Biochemist: An arginine juts from a helix on our target, a bacterial DUF4160 domain-containing protein. How does our 90-residue minibinder meet it?

Target: MPEVCSFYGIKIVFYYRDHLPPHFHAIYGDDEATILIDDLALDDGWLPRRALRLVLEWAAIHQPELAQVWELARAQEPLGRIDPLE

Starting binder: MFIEMKFDETGFSLEFEKGDLYAFVFAYKDKGRFRVLFVLDGKVKKFVTGLSLSEALEVIREAIESVSDEDLKEAIREFRRRFEEAVLRQ

Backbone model:
């Protein structure tokens, strides 16, 4: 499960050949949420509110890179890294 | 009900929580221009970049108008006033 970024104890991961719509997973301790890339919205799962805020802030900044990484993951190509939230 | 406003070197933020209602507003300065982010109930409602101060204040005003909860409206109004004051003091 490739990790493309981490910040403040949050890991951002993609699954290869995952189903539409484009999304990523945010992991914080034992909590996990699925975030829709196009909508910038929580889809499934749960995060503490502060972690969710940090994830959505980060995703809004990096939405184009997230869309690119999604296509790479669908194609089973190397994903690279995205810059963390400062 | 929880309301927190923070002003630091990276920007100005509001976090609001009342029951199941959850929101945050961020106003950031990036390379001399402003960005505004508004999140409501797990969804980004606004993310606008390249703004002047007056444009950023207008985006925040639009967020106020888009909200029905009076406590959240007032929290965003207060955030807007303090954001403007802090920027003009610089």
């Amino acid at each position: 499960m490739p990790e493309v970024c981490s910040f403040y104890g949050i890991k951002i991961v993609f699954y290869y050949r995952d189903h539409l719509p484009p999304h990523f997973h945010a992991i914080y301790g034992d909590d996990e949420a699925t975030i829709l890339i196009d909508d910038l919205a929580l889809d499934d799962g749960w995060l503490p509110r502060r972690a969710l805020r940090l994830v959505l802030e980060w995703a809004a900044i990096h939405q184009p890179e997230l869309a690119q990484v999604w296509e790479l993951a669908r194609a089973q190509e190397p994903l690279g890294r995205i810059d963390p939230l400062e | 009900m929880f309301i927190e406003m923070k002003f630091d070197e990276t920007g100005f933020s509001l976090e609001f929580e009342k029951g199941d209602l959850y929101a945050f507003v961020f106003a950031y300065k990036d390379k001399g221009r402003f960005r505004v982010l508004f999140v409501l109930d797990g969804k980004v409602k606004k993310f606008v970049t390249g703004l002047s101060l007056s444009e950023a204040l207008e985006v925040i005003r639009e967020a106020i108008e888009s909200v029905s909860d009076e406590d959240l409206k007032e929290a965003i109004r207060e955030f807007r006033r303090r954001f403007e004051e802090a920027v003009l003091r610089q």

Structural biologist: That is target Arg49, which forms a salt bridge with binder Glu17 and lies against binder Tyr22. The binder's sheet covers the helix, while its Gly42 and Val44 make backbone hydrogen bonds to a neighbouring target loop. All structures and binding outcomes here are computed predictions, not assay measurements.

Biochemist: The starting design is our reference until something beats it. What does p.Gly42Phe + p.Val44Leu do in the first round?

Structural biologist: Gly42 bonds to target Leu42, and Val44 to target Leu40. The pair comes out behind in the prediction. Both bonds survive and Phe42 reaches target Trp46, but the binder shifts and loses its salt bridge to target Arg49, which may outweigh the added packing.

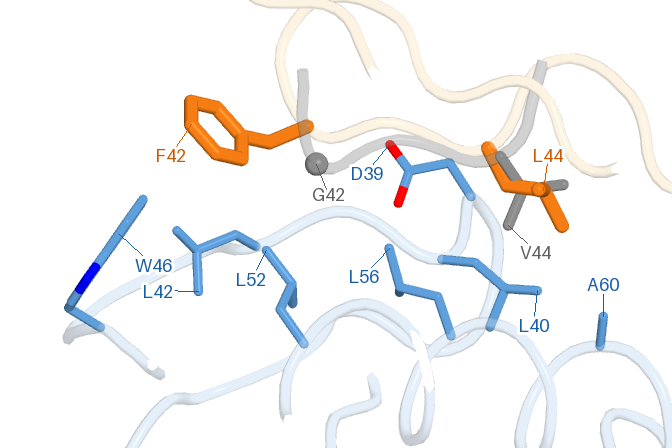
The edits p.Gly42Phe + p.Val44Leu near target Leu40, Leu42 and Trp46, with old side chains gray, new ones orange and target residues blue. Dashes in these pictures mark polar contacts in a single prediction; a bond that most other predictions lack is treated as absent in the text.

Biochemist: And p.Tyr22Met + p.Phe47Arg?

Structural biologist: Tyr22 hydrogen-bonds to the backbone of target Arg49, and Phe47 covers target Ala60 and Ile61. This comes out far behind in the prediction. No reliable placement emerges; a charge probably suits that nonpolar patch poorly, though either edit could be responsible.

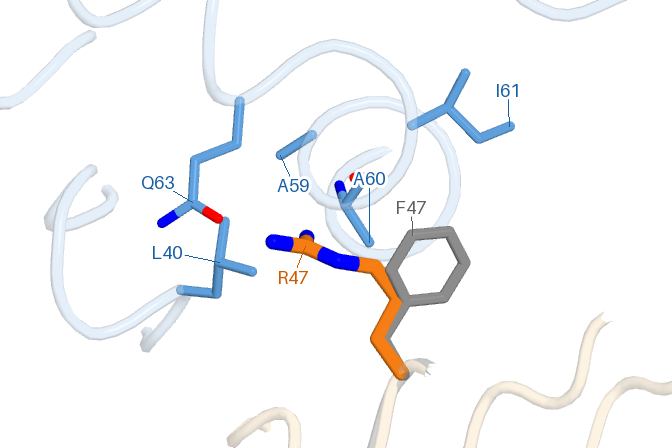
The edit p.Phe47Arg, overlaid on the earlier pose, near target Ala60 and Ile61.

Biochemist: What about p.Tyr22Leu + p.Val44Leu?

Structural biologist: The originals rest on target Arg49 and Leu40, respectively. In the prediction, the variant comes out behind. Its position is too uncertain to read contacts from, so the cause stays open.

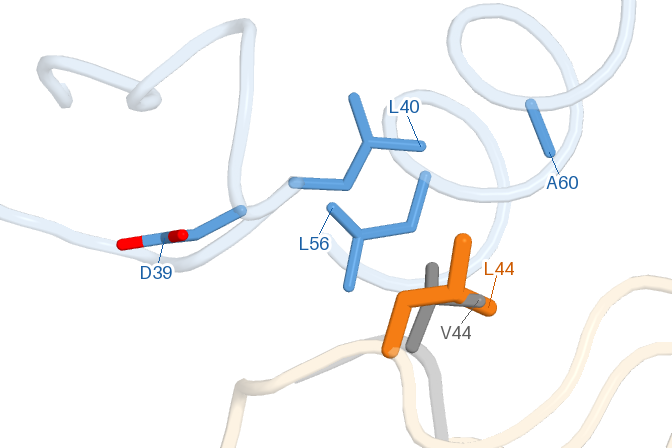
The edit p.Val44Leu near target Leu40 and Leu56.

Biochemist: How does p.Phe24Trp + p.Tyr28Val fare?

Structural biologist: Phe24 lies on target Arg53, while Tyr28 only grazes target Glu57. This comes out ahead in the prediction, and both edits enter the reference. Trp24 spans target Leu52, Arg53 and Leu56, and Val28 has no lasting contact. The broader ring may help, as may removing the tyrosine.

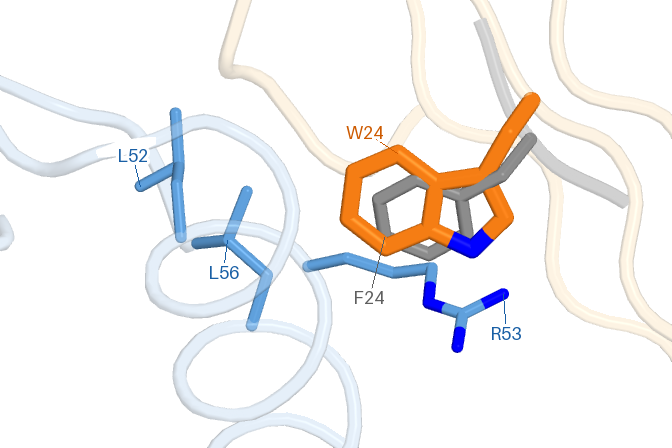
The edit p.Phe24Trp beside target Leu52, Arg53 and Leu56.

Biochemist: What happens with p.Trp24Phe + p.Val39Leu?

Structural biologist: Trp24 has that broad footprint, and Val39 just brushes target Leu56. The prediction comes out level, so the reference stands. Phe24 keeps only target Arg53, but binder Leu39 meets target Arg53 and Leu56, perhaps making up for the smaller ring.

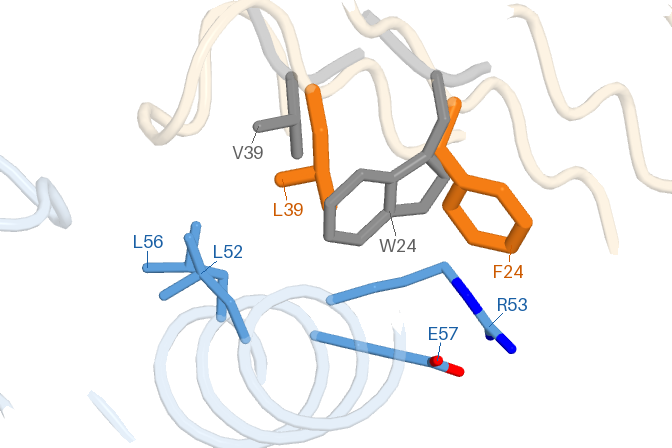
The edits p.Trp24Phe + p.Val39Leu near target Leu52, Arg53 and Leu56.

Biochemist: And p.Glu17Arg + p.Lys43Arg?

Structural biologist: Glu17 pairs with target Arg49, and Lys43 leans on target Ala41. The variant comes out far behind in the prediction. The binder moves, its new arginines hardly reach the target, and its rings at 22 and 24 slip off target Arg49 and Arg53. Reversing a charge that faces arginine is a plausible cause.

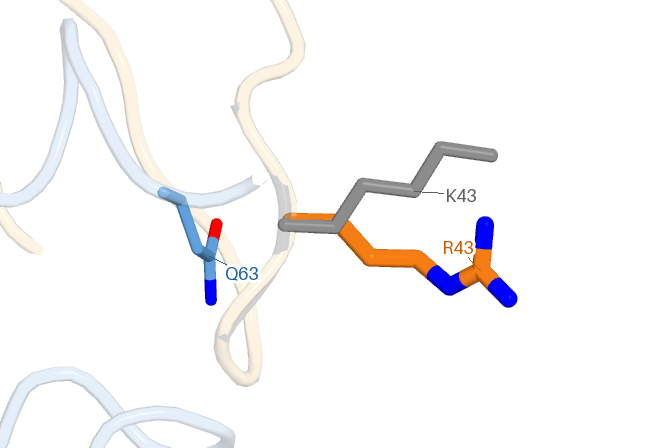
The edit p.Lys43Arg near target Gln63, with the old binder overlaid on the new pose.

Biochemist: What of p.Glu15Val + p.Glu17Gln?

Structural biologist: Glu15 skims target Arg50, beside Glu17's bridge to target Arg49. This round comes out far behind in the prediction. There is no dependable pose, but both edits remove negative charge, which this arginine-rich stretch probably favors.

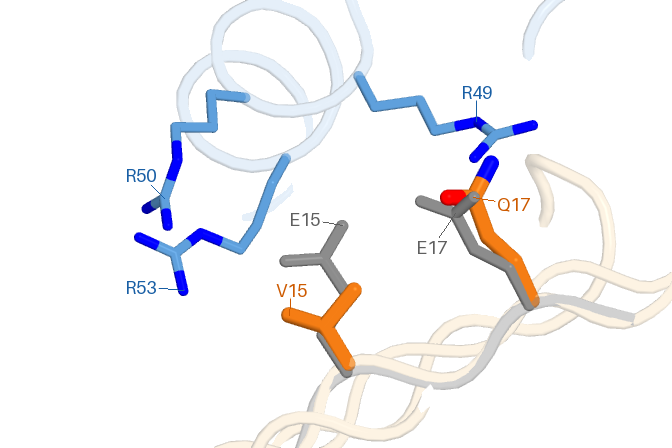
The edits p.Glu15Val + p.Glu17Gln, overlaid on the earlier pose, near target Arg49, Arg50 and Arg53.

Biochemist: Where does p.Gly11Arg + p.Trp24Phe land?

Structural biologist: Gly11 has no regular partner, and Trp24 covers target Leu52, Arg53 and Leu56. The pair comes out far ahead in the prediction and becomes the reference. Arg11 lies against target Ile61, and Phe24 against target Arg53 and Glu57. The binder resettles, giving up its Gly42 backbone bond, while Val28 reaches target Ala60 and Ile61 and binder Arg35 hydrogen-bonds to the backbone there. Since restoring Phe24 brings no gain alongside Leu39, Arg11 is the likelier driver, though it is never tested alone.

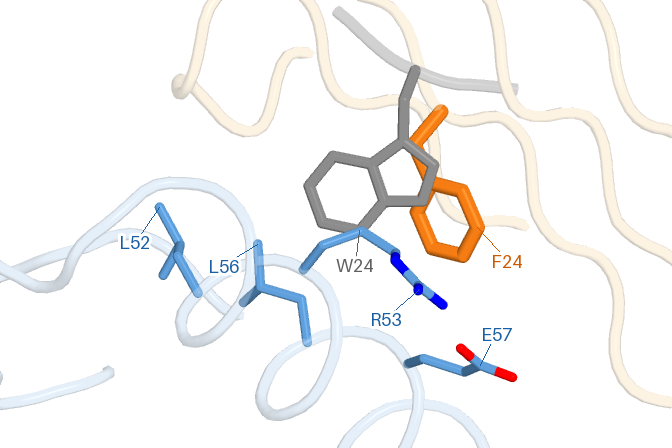
The edit p.Trp24Phe beside target Leu52, Arg53, Leu56 and Glu57.

Biochemist: How about p.Asp20Gln + p.Arg35Leu?

Structural biologist: Asp20 grazes target Arg49; Arg35 bonds to the backbone of target Ala60 and Ile61 and rests on Pro64. In the prediction this comes out behind. Gln20 has no steady partner, and Leu35 only lies against target Ala60, while binder Val28 loses its packing. Leucine's side chain cannot donate hydrogen bonds, which likely matters here.

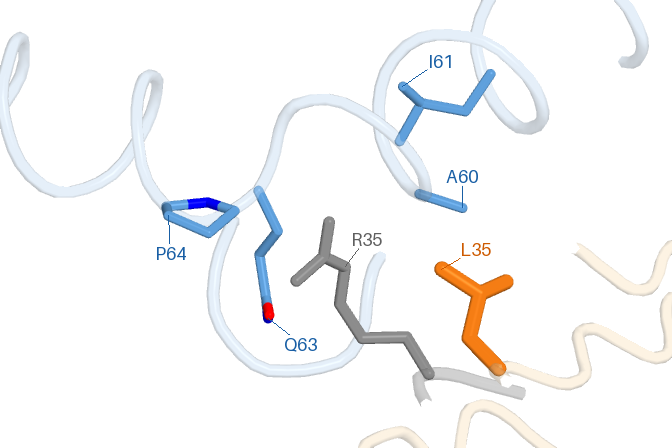
The edit p.Arg35Leu near target Ala60, Ile61 and Pro64.

Biochemist: And p.Phe26Lys + p.Phe47Leu?

Structural biologist: Phe26 covers target Glu57, Ala60 and Ile61; Phe47 sits among target Asp39, Leu40, Ala60 and Gln63. The design comes out far behind in the prediction. Lys26 gains a salt bridge to target Glu57, but Leu47 retains only Ala60 and the pose changes. The charge pair apparently cannot replace broad aromatic packing.

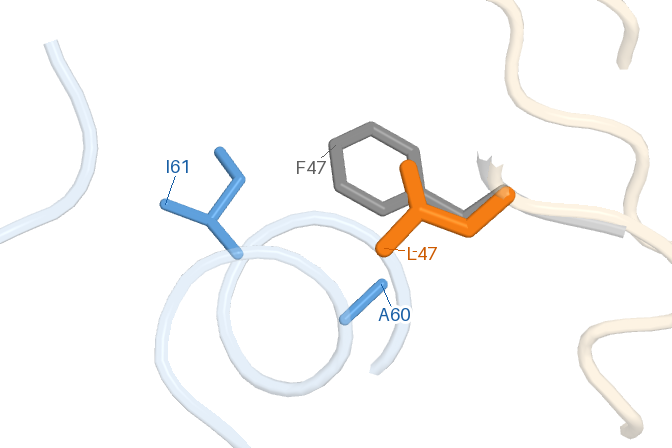
The edit p.Phe47Leu near target Ala60 and Ile61, with the old binder overlaid on the new pose.

Biochemist: What does p.Phe26Ile + p.Val28Leu give?

Structural biologist: Both original residues touch target Ala60 and Ile61. Their replacements come out behind in the prediction. Ile26 keeps only target Glu57, Leu28 disengages, and binder Arg11 trades target Ile61 for Glu57 as the pose shifts. Shape seems to matter as well as hydrophobicity.

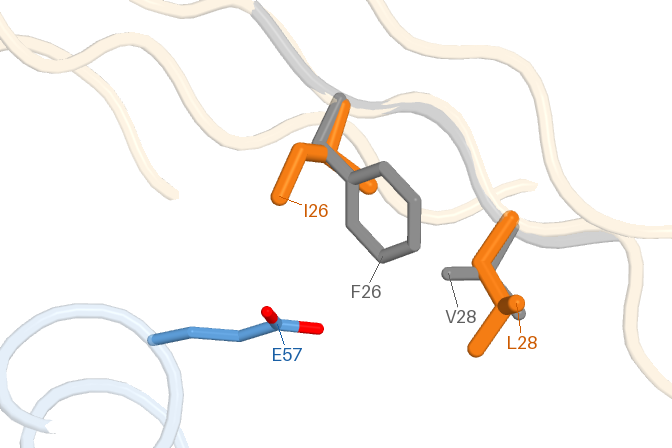
The edits p.Phe26Ile + p.Val28Leu near target Glu57, with the old binder overlaid on the new pose.

Biochemist: Then p.Arg35Tyr + p.Thr49Gln?

Structural biologist: Arg35 holds the target's backbone, while binder Thr49 scarcely meets target Gln63. This pair comes out far behind in the prediction. Tyr35 bonds to target Glu57 instead, Gln49 finds no partner, and the binder's Arg11 and Val28 slide off target Ile61. As with leucine at 35, losing the backbone bonds is the suspected cost.

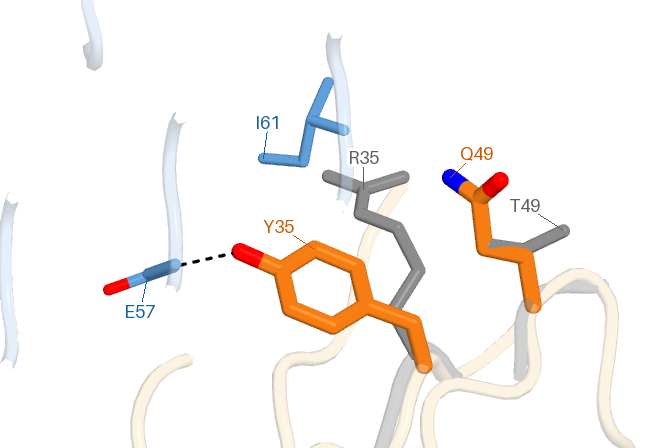
The edits p.Arg35Tyr + p.Thr49Gln near target Glu57 and Ile61, with the old binder overlaid on the new pose.

Biochemist: How does p.Phe24Glu + p.Val28Trp compare?

Structural biologist: Phe24 rests on target Arg53 and Glu57, and Val28 on target Ala60 and Ile61. In the prediction, the variant comes out far behind. Glu24 forms a salt bridge with target Arg53 and Trp28 meets target Glu57, but the shifted binder loses Arg11's packing and Arg35's bond to target Ala60. Either the lost ring or the added bulk might displace it.

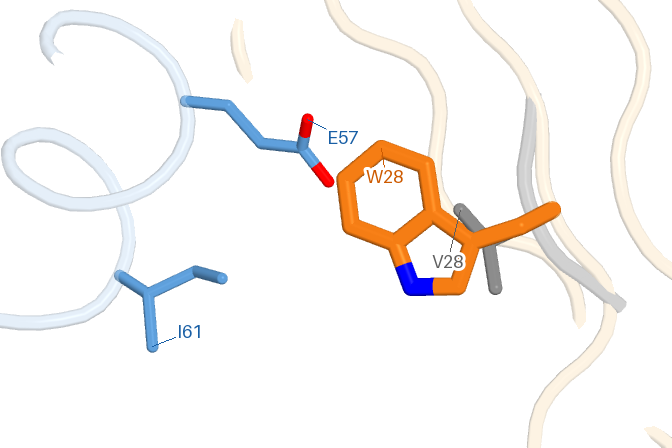
The edit p.Val28Trp near target Glu57 and Ile61, with the old binder overlaid on the new pose.

Biochemist: And p.Glu9Lys + p.Val28His?

Structural biologist: Glu9 sits in a loop without stable target contact, and Val28 is on the nonpolar patch. The round comes out far behind in the prediction. Neither new residue engages, the pose moves, and binder Arg35 loses its backbone bonds. Polar histidine may suit the patch poorly, though the charge reversal could contribute.

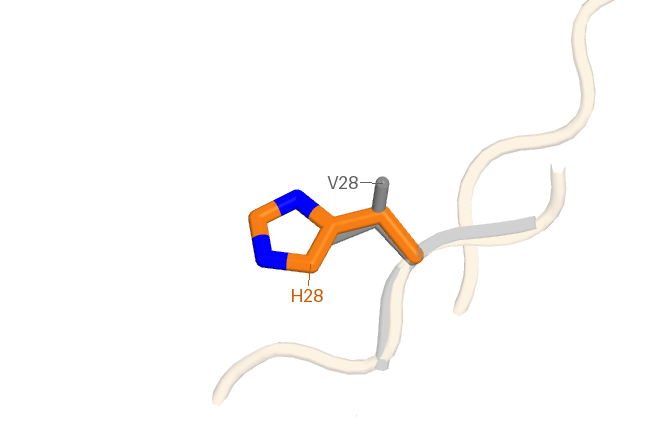
The edit p.Val28His, with the old binder overlaid on the new pose and no target residue close enough to draw.

Biochemist: What about p.Arg11Leu + p.Tyr22Lys?

Structural biologist: Arg11 contacts target Ile61, and Tyr22 target Arg49. This comes out behind in the prediction. Both replacements keep those partners, but binder Val39 and Val44 lose packing. Lys22 puts a positive charge beside the target's arginine, so repulsion is a reasonable guess.

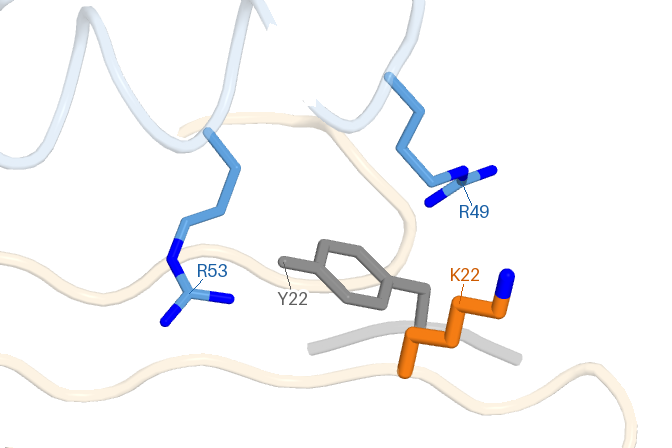
The edit p.Tyr22Lys near target Arg49 and Arg53.

Biochemist: Where does p.Arg61Gln + p.Glu84Ser stand?

Structural biologist: Both sit on binder helices, with no persistent target contact. The prediction comes out level, and neither edit is kept. The new residues also make none, which probably explains it.

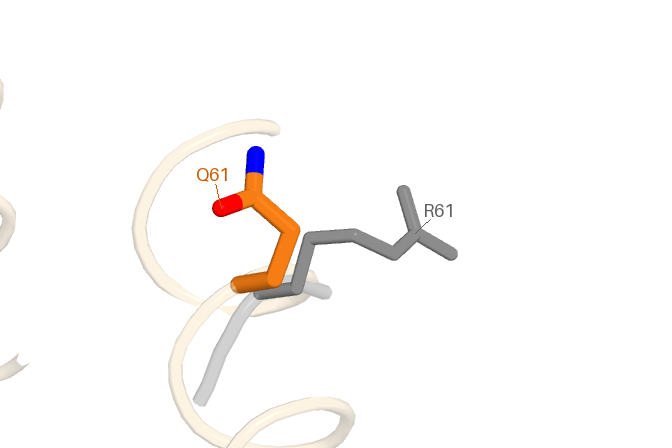
The edit p.Arg61Gln, with no target residue close enough to draw.

Biochemist: And p.Val28Phe + p.Lys73Arg?

Structural biologist: Val28 touches target Ala60 and Ile61, while Lys73, on a binder helix, has no target partner. This comes out level in the prediction, leaving the reference unchanged. Phe28 retains target Ile61 and Arg73 stays uninvolved, so size alone seems not to explain the other results at 28.

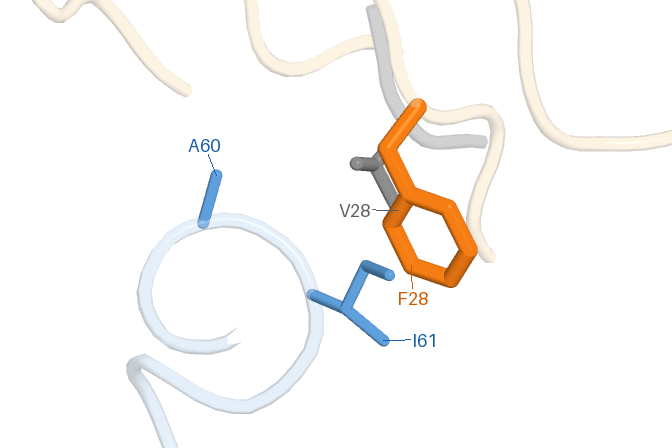
The edit p.Val28Phe beside target Ala60 and Ile61.

Biochemist: Which design is best overall?

Structural biologist: The one from round eight, which comes out far ahead of the start in the prediction, with a confidently modelled interface. It carries p.Gly11Arg + p.Tyr28Val, position 24 having returned to phenylalanine.

Final binder: MFIEMKFDETRFSLEFEKGDLYAFVFAVKDKGRFRVLFVLDGKVKKFVTGLSLSEALEVIREAIESVSDEDLKEAIREFRRRFEEAVLRQ

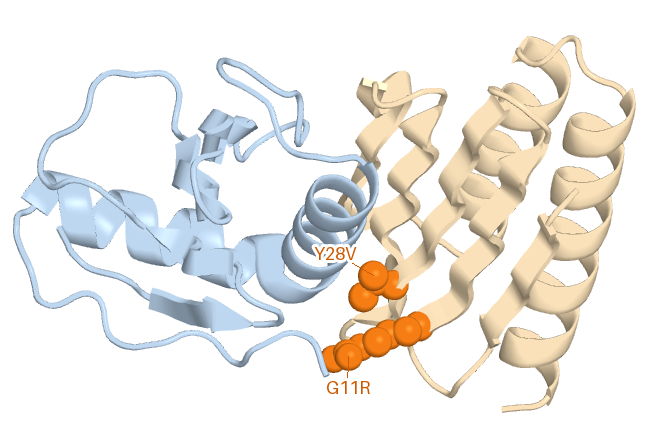
The whole final complex, with the target pale blue, the binder pale orange and side chains that differ from the start as orange spheres.

Biochemist: So what does this target want from a binder?

Structural biologist: The edits come in pairs, so individual preferences are inferences. Facing target Arg49 and Arg53, the predictions favor acids at binder 17 and 15, with aromatic rings at 22 and 24 lying along the arginines. Around target Ala60 and Ile61, they favor phenylalanines at binder 26 and 47, valine or phenylalanine at 28, a side chain such as arginine at 11 to reach Ile61, and arginine at 35 to hydrogen-bond to the backbone. Binder Leu37, Val39 and Val44 supply nonpolar cover for target Leu56.

The predictions disfavor positive charge at binder 17 or 22, removing the acids, replacing Arg35, and trading interface rings for charged side chains, even when a new salt bridge forms. They tend to favor preserving the fit around target Ala60 and Ile61 over gaining a contact that moves the binder.